Mutating a minibinder against a Roseburia DUF2383 protein

The target is a DUF2383 domain-containing protein from Roseburia.

Target sequence: MDQENISQDSIELLHECDKGIQMGLSAMHQVADKISDDRFRSVLEKSRNTHENLKDKIQSLLQKYGQESDAPNPLLSGMSYLSTNLKIALDAEDTTIADLLTDGCDMGIKSLRKYLNEYERAGDEIKDLCRKIISAEEELRNQLKAFL

Starting binder: SEEKSLEDLTPEEKEENEKMEKELEEFFLKIFDLAEEIVEKADREIKEELRELLKKIDHLQFDIYMSKRIKPEYVKEAEELLKEVEKLYEKSQ

Predicted starting complex, target first:
């Protein structure tokens, strides 16, 4: 139930955040059991926990504003797993996984920065959430440098 | 920009979006079928070329996932990537 009128920019940005966080969590899930280095696994688990907390905040806001979560298309999700499995089959080294995750971080950061600029009239609560997601992606990207 | 969501599309626009989604699915399934054959059979040089194509495929899948609707340029790009994978498969024979 919508308690007050929420700007369309806020709604749009919230949905972009939802899509971004779900894609990030999916990417981490796809590779989690394939990492060899213990420090790398620790970095990924810490980042996963941060992303899960952000996902919880996104879901709470979606519910607050009567919005449905952006569930990915099941076929596209399955194709993402196929693509990841093929890349790992080509080269199962930790550097391959770090490269894959780094590329994902870069795409996500760029995308959310563009949406933050596009939806500049979104409410501060939603914009701050988006910035926290970007910061989580930037931190993961920075930590991944050690494993490239 | 003010891209319409799927809910705001006319019935004609919804039908066109569904057609494009089916085209994308067909192209991706063909891409991955051929890529599996390349992974199993090809030498290292060809596998390295496949790795670069898979990165392009990842970027396209990201764009599709983040988009509010299927765009004709996505279908064109998927078809071009399929052609590239087909060429690579032929080299692997």
């Amino acid at each position: 139930m919508d308690q007050e009128n929420i700007s369309q920019d806020s709604i749009e940005l919230l949905h972009e955040c939802d899509k971004g966080i779900q894609m990030g969590l999916s990417a981490m899930h796809q590779v989690a059991d394939k990492i060899s280095d213990d420090r790398f696994r620790s970095v990924l688990e810490k980042s996963r926990n941060t992303h899960e907390n952000l996902k919880d905040k996104i879901q709470s806001l979606l519910q607050k504003y009567g919005q449905e979560s952006d569930a990915p298309n099941p076929l596209l999700s399955g194709m993402s797993y196929l693509s990841t499995n093929l890349k790992i089959a080509l080269d199962a080294e930790d550097t391959t996984i770090a490269d894959l995750l780094t590329d994902g971080c870069d795409m996500g950061i760029k995308s959310l920065r563009k949406y933050l600029n596009e939806y500049e009239r979104a409410g501060d609560e939603i914009k701050d959430l988006c910035r926290k997601i970007i910061s989580a992606e930037e931190e993961l990207r920075n930590q991944l440098k050690a494993f490239l | 920009s003010e891209e319409k969501s799927l809910e705001d599309l006319t019935p004609e626009e919804k039908e066109e979006n569904e057609k494009m989604e089916k085209e994308l699915e067909e192209f991706f399934l063909k891409i991955f079928d051929l890529a599996e054959e390349i992974v199993e059979k090809a030498d290292r040089e060809i596998k390295e070329e496949l790795r670069e194509l898979l990165k392009k495929i990842d970027h396209l899948q990201f764009d599709i996932y983040m988009s509010k609707r299927i765009k004709p340029e996505y279908v064109k790009e998927a078809e071009e990537l399929l052609k590239e994978v087909e060429k690579l498969y032929e080299k692997s024979q």

Nothing here has been assayed: the structures and all effects on binding are computed predictions.

1. Leu54→Asn, in the binder's second helix, makes the modelled interface deteriorate. The leucine rests against the target's Leu86 and Lys87, whereas asparagine hardly reaches either. In the binder's first helix, Phe28, Leu29 and Phe32 also lose target Met79, although new contacts form with target Asn73 and Leu76. A short polar amide is probably a poor partner for a leucine and the hydrocarbon stem of a lysine. The starting design remains the reference, meaning the best design so far, on which each new mutant is built.

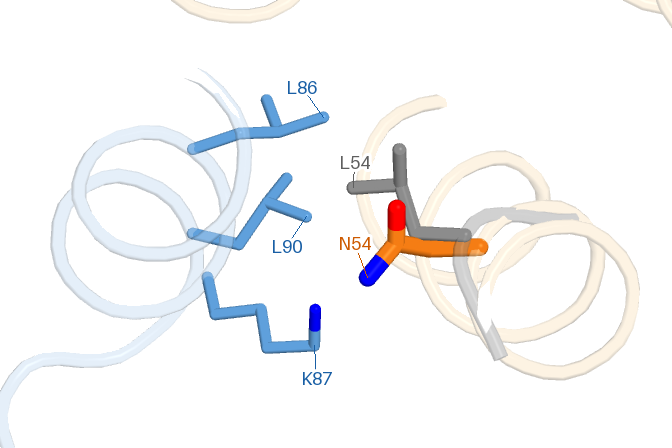
Leu54→Asn, with the old side chain in gray, the new one in orange, and target residues Leu86, Lys87 and Leu90 in blue. Throughout, dashed lines are the polar contacts of just the one model drawn; a bond that most other predictions lack is treated as absent in the text.

2. With Glu25→Leu in the first helix, the modelled interface is essentially unchanged. Both side chains lie against target Leu75, so the leucine finds no new partner. Elsewhere, hydrogen bonds from binder Ser1 to target Glu118 and from binder His59 to target Asp103 disappear. Replacing a charge with a hydrophobic group is apparently not enough by itself here, and the mutation is not kept.

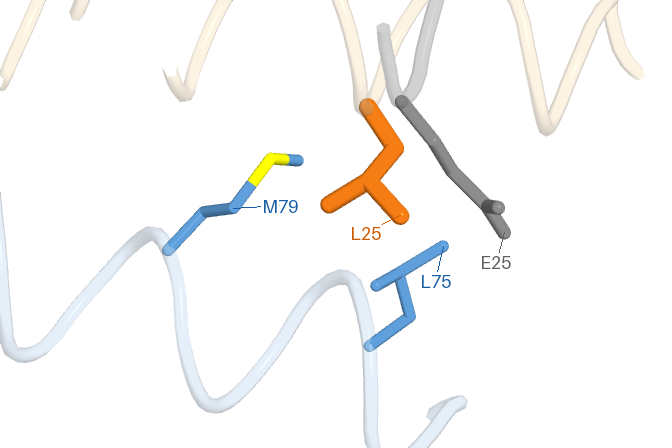
Glu25→Leu beside the target's Leu75 and Met79.

3. Arg51→Met, in the second helix, improves the modelled interface. The arginine only grazes the target's Leu90 and Asp91, while methionine settles against Lys87 and Leu90. Its flexible, uncharged side chain can plausibly cover these nonpolar surfaces without bringing a positive charge close to the lysine. This mutant becomes the reference.

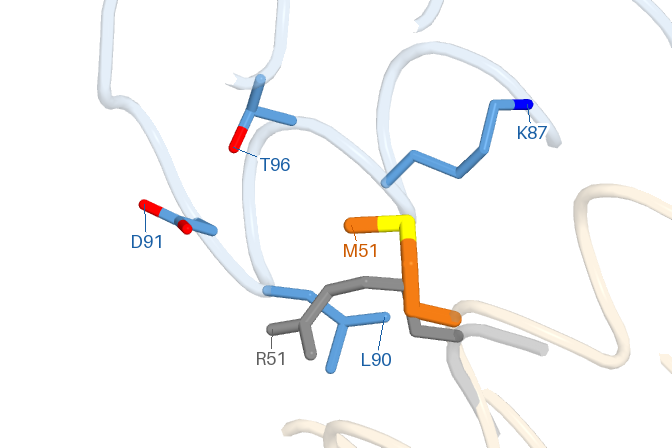
Arg51→Met with target residues Lys87, Leu90, Asp91 and Thr96.

4. At the same position, Met51→Gln causes the modelled interface to deteriorate. Glutamine keeps the contact with target Leu90 but gives up the one with Lys87. Since glutamine and methionine are similar in length, the comparison suggests that nonpolar character matters here, beyond simply being rid of arginine's charge. Met51 stays.

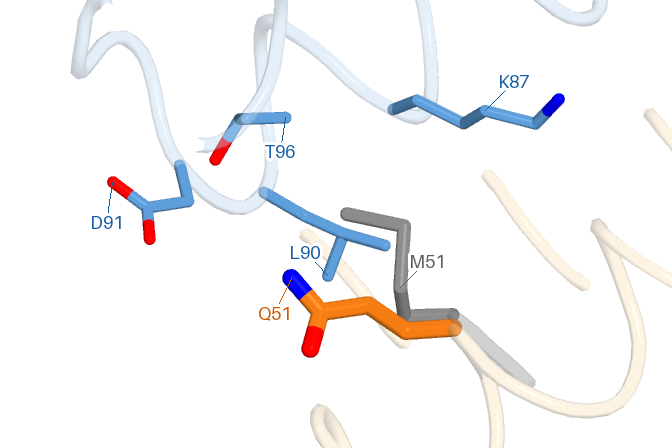
Met51→Gln near Lys87, Leu90, Asp91 and Thr96 of the target.

5. The mutation Glu25→Ile, in the first helix, improves the modelled interface. Where glutamate meets only target Leu75, isoleucine also engages Leu76 and Met79, and the binder's nearby Glu21 now nestles against target Asn73 and Leu76. Leucine at this position made no difference on the earlier reference, so shape is the likely explanation: isoleucine branches closer to the backbone and seems to fit this hydrophobic patch better. The reference now carries both Ile25 and Met51.

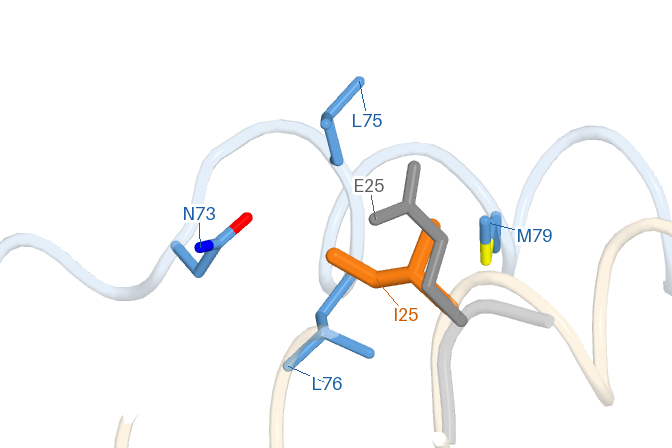
Glu25→Ile among the target's Asn73, Leu75, Leu76 and Met79.

6. Ile64→Val, late in the second helix, leaves the modelled interface about where it was. In the current reference the isoleucine only brushes target Leu76, and valine does the same. Trimming a carbon from such a marginal contact presumably costs little. The reference keeps Ile64.

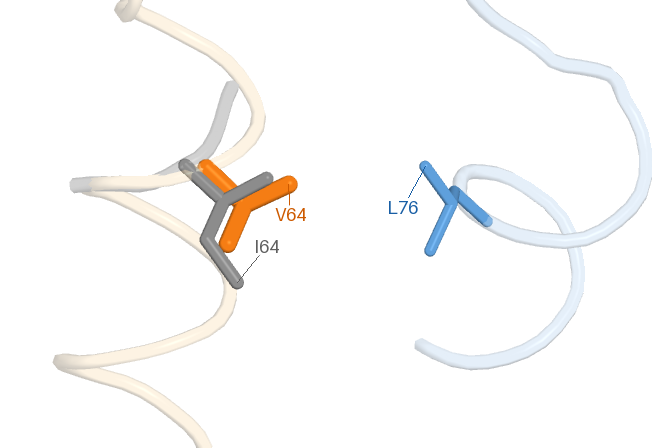
Ile64→Val next to target Leu76.

7. After Ser5→Lys in the binder's N-terminal loop, the modelled interface is much the same. Serine has no consistent partner on the target, and lysine makes only glancing contact with target Glu12. The charges are complementary, but no salt bridge forms, perhaps because a flexible side chain on a terminal loop is hard to hold in place. The mutation is dropped.

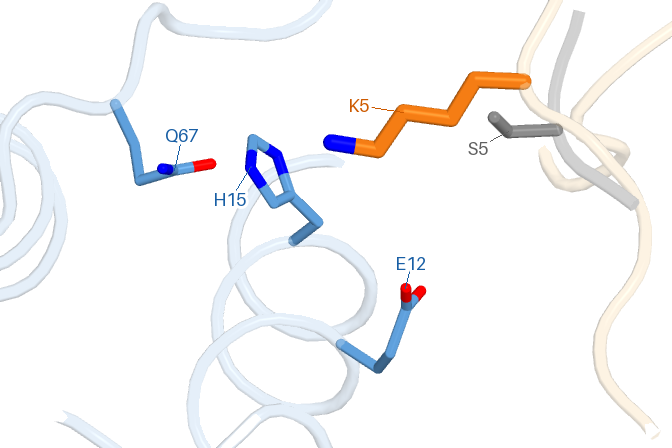
Ser5→Lys with the target's Glu12, His15 and Gln67.

8. Asp58→Ser, in the middle of the second helix, has no appreciable effect on the modelled interface. Aspartate hydrogen-bonds to target Ser83 and forms a salt bridge with Lys87; serine manages just a hydrogen bond to Lys87. Meanwhile, binder Gln61 gains hydrogen bonds to target Ser83 and the backbone of Met79, and binder Ala35 meets target Leu86. These gains may offset the lost charge pair. With no net benefit, Asp58 is retained.

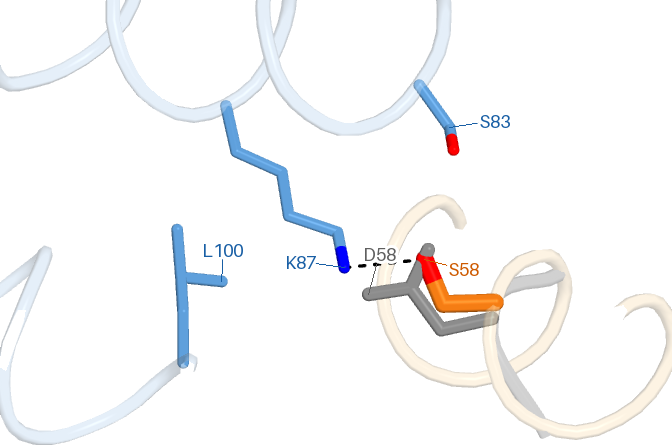
Asp58→Ser alongside target residues Ser83, Lys87 and Leu100.

9. With Leu54→Gly in the second helix, the modelled interface deteriorates sharply. Having no side chain, glycine loses target Leu86 and is left at the edge of contact with Lys87. The binder's Glu21 and Ile25 lose some of their packing too. The likely cost is a gap where leucine buried nonpolar surface, compounded by glycine's tendency to destabilize helices. The reference is unchanged.

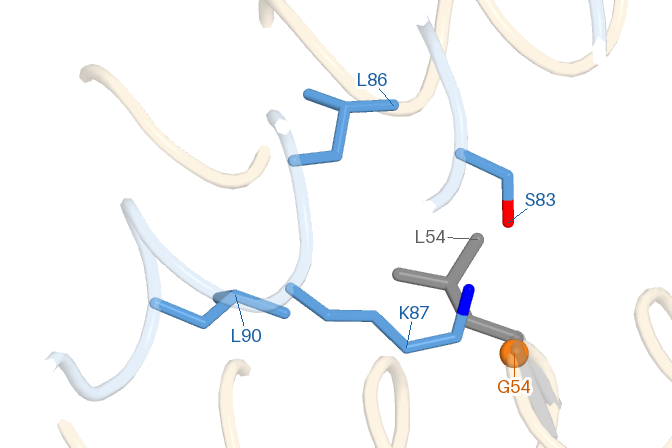
Leu54→Gly facing the target's Ser83, Leu86, Lys87 and Leu90.

10. Phe62→Met, further along the second helix, makes the modelled interface deteriorate. The phenyl ring spans the target's Met23, Met107, Gly108 and Ser111, but methionine holds on to only Met23 and Met107. A glycine in a helix leaves a shallow hollow on its surface, and a broad, rigid ring probably fills the space by Gly108 better than a slender chain can. Phe62 stays.

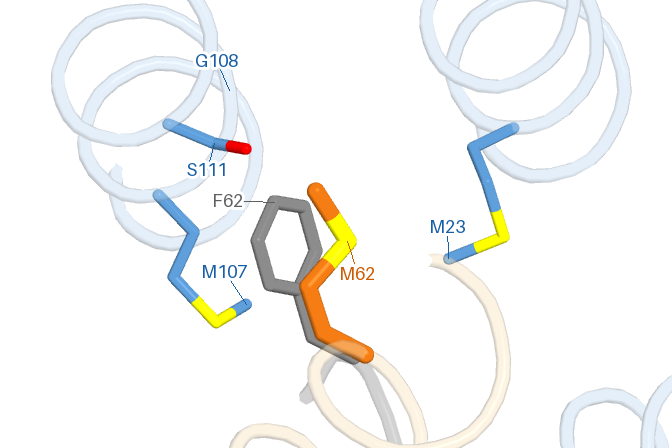
Phe62→Met with Met23, Met107, Gly108 and Ser111 of the target.

11. The modelled interface holds steady with Tyr65→Gln, near the end of the second helix. Tyrosine lies across the target's Lys19, Met23 and Pro72, and glutamine retains only Met23. The neighboring binder residue Met66, however, picks up target Met23 and Tyr115, which may make up for the missing ring. The mutation is not carried forward.

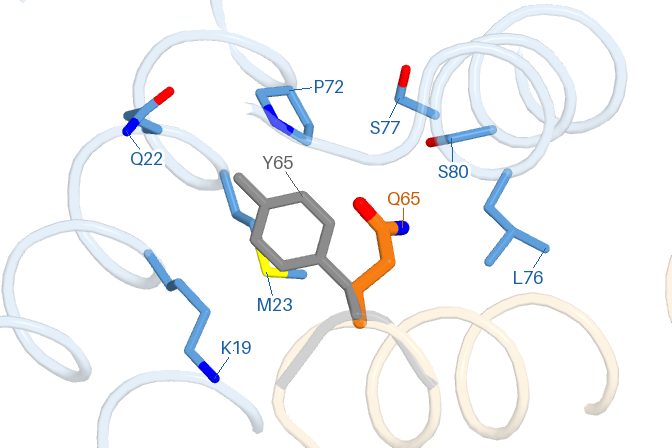
Tyr65→Gln amid target residues including Lys19, Met23 and Pro72.

12. Ser67→Gly, in the loop after the second helix, makes no real difference to the modelled interface. Either residue merely skims target Lys19. Elsewhere, binder Ala35 and Gln61 gain contacts with target Leu86 and Ser83, respectively, while binder Glu21 lets go of target Asn73 and Leu76, and binder Asp58 ends up near the like-charged target Asp103. These shifts may roughly cancel, and the reference keeps its serine.

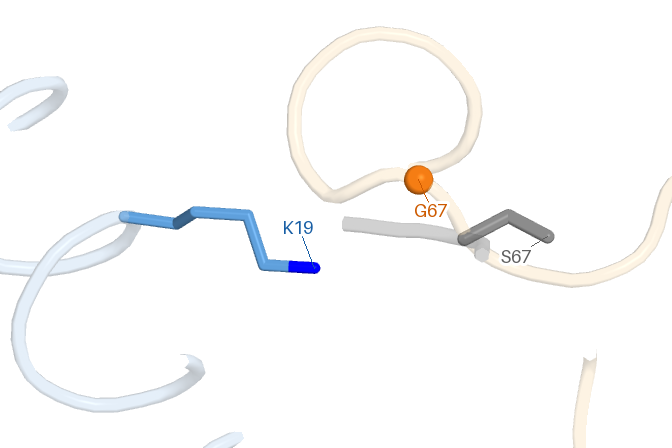
Ser67→Gly near the target's Lys19.

13. In the same loop, Lys68→Arg leaves the modelled interface neither better nor worse. Lysine forms a salt bridge with target Glu12. Arginine keeps it and adds a salt bridge to Glu16 and a hydrogen bond to Tyr119, while binder Met66 gains target Gly20. The richer contacts do not explain the flat result, though polar pairings at the rim of an interface often yield little because water competes for them. Lys68 remains.

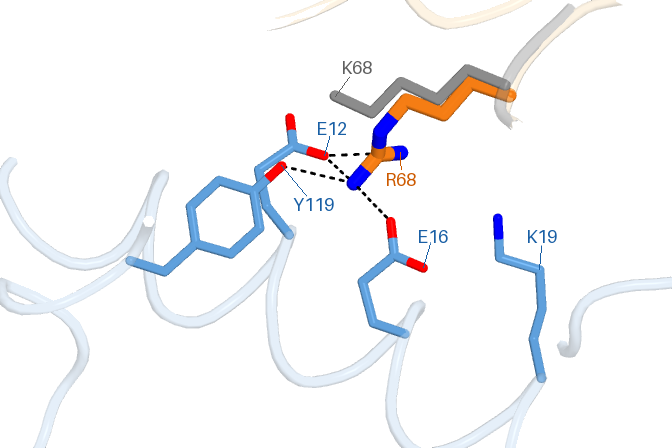
Lys68→Arg with target residues Glu12, Glu16, Lys19 and Tyr119.

14. Leu54→Glu, in the second helix, brings a severe deterioration of the modelled interface. Glutamate still contacts target Leu86 and hydrogen-bonds to Ser83, but no longer lies against Lys87. The whole binder shifts on the target, so that its Glu21 loses target Asn73 and Leu76 and its Glu7 approaches the like-charged target Glu12. Burying a carboxylate probably costs more than the hydrogen bond repays. Asparagine, glycine and glutamate together point to a need for nonpolar bulk here, and Leu54 is kept.

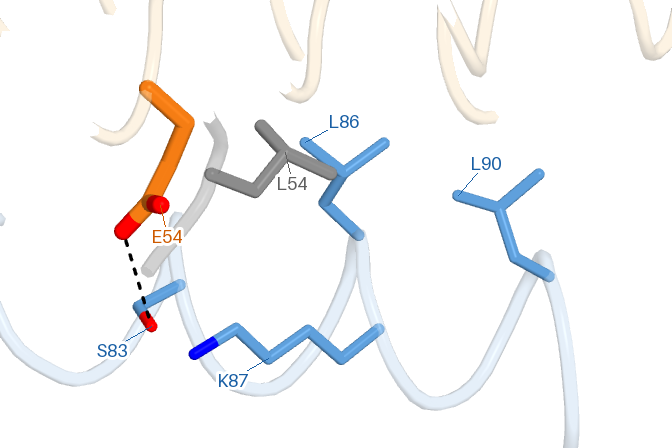
Leu54→Glu beside Ser83, Leu86, Lys87 and Leu90 of the target.

15. The modelled interface deteriorates with Lys47→Val, early in the second helix. Both residues touch target Leu90, so the direct contact does not account for the result. Binder Val39 loses target Ala89 and binder Glu21 loses target Leu76, although binder Met66 gains target Gly20. Valine is shorter than lysine and less suited to helices, which might disturb how the binder sits. The reference retains Lys47.

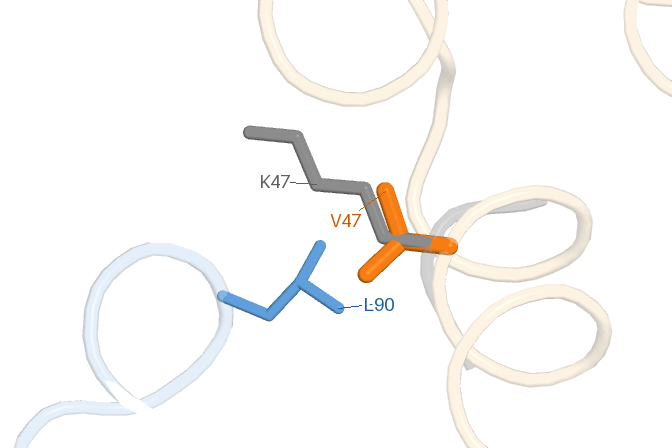
Lys47→Val next to the target's Leu90.

16. Phe62→Gln, in the second helix, makes the modelled interface deteriorate greatly. Like methionine, glutamine reaches the target's Met23 and Met107 but misses Gly108 and Ser111. The same partners with a larger penalty suggest that polarity adds to the cost of losing the ring, since an amide finds little hydrogen bonding between methionines. Phe62 is kept.

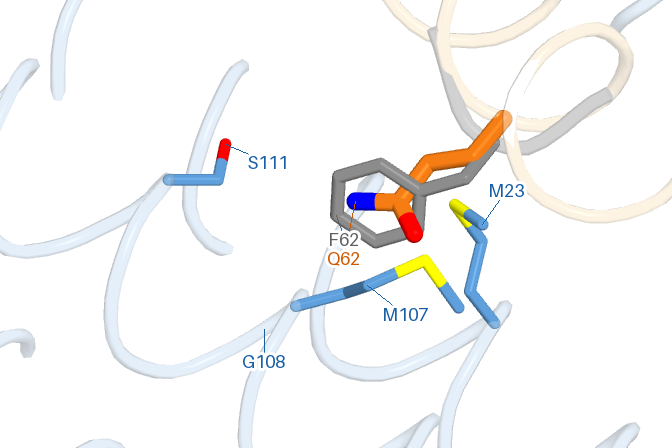
Phe62→Gln among target residues Met23, Met107, Gly108 and Ser111.

17. With the charge reversal Glu21→Lys in the first helix, the modelled interface deteriorates. Glutamate hydrogen-bonds to target Asn73 and rests against both it and Leu76, whereas lysine makes only faint contact with Asn73. A carboxylate accepts hydrogen bonds and lysine's ammonium group can only donate them, which may be why the pairing is lost. Glu21 stays.

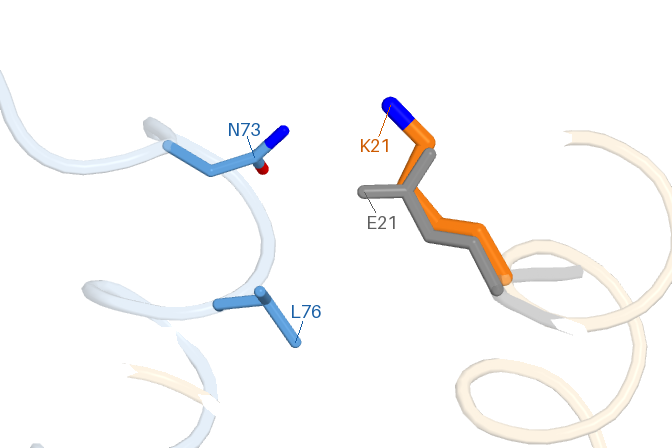
Glu21→Lys with the target's Asn73 and Leu76.

The best design overall is mutant 5, which carries Glu25→Ile and Arg51→Met. Its modelled interface is far better than that of the starting binder and is predicted with confidence.

Final binder: SEEKSLEDLTPEEKEENEKMEKELIEFFLKIFDLAEEIVEKADREIKEELMELLKKIDHLQFDIYMSKRIKPEYVKEAEELLKEVEKLYEKSQ

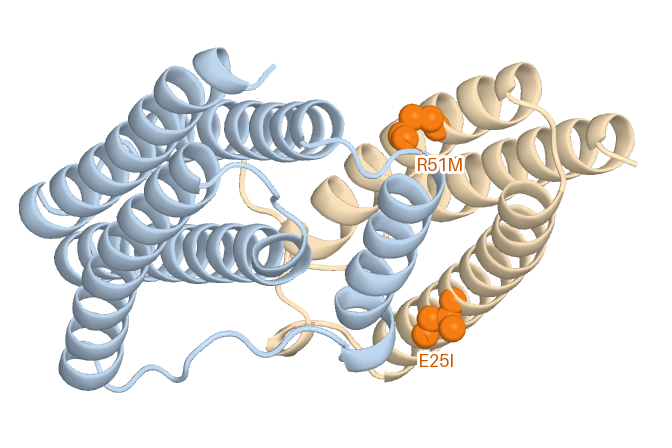
The final complex, with the target in pale blue, the binder in pale orange, and the mutated side chains Ile25 and Met51 as orange spheres.

For this target, the predictions favor well-fitted nonpolar side chains on three patches. Around the target's Leu86, Lys87 and Leu90, they favor leucine at binder position 54 and methionine at 51. Over the target's Met23, Met107, Gly108 and Ser111, they favor the aromatic ring of binder Phe62. Against the target's Leu75, Leu76 and Met79, they favor isoleucine at binder position 25. The binder's Phe28, Leu29 and Phe32 also cover target Met79, though none of them is tested by mutation.

Around these patches, the predictions prefer glutamate to lysine at binder position 21, facing target Asn73, and lysine to valine at 47. The substitutions tried at binder positions 5, 58, 64, 65, 67 and 68 are tolerated but bring no predicted gain in binding, even when they add a salt bridge. The main things to avoid, going by the models, are glycine or a polar or charged residue at 54, losing the ring at 62, especially to a polar group, and a polar side chain at 51.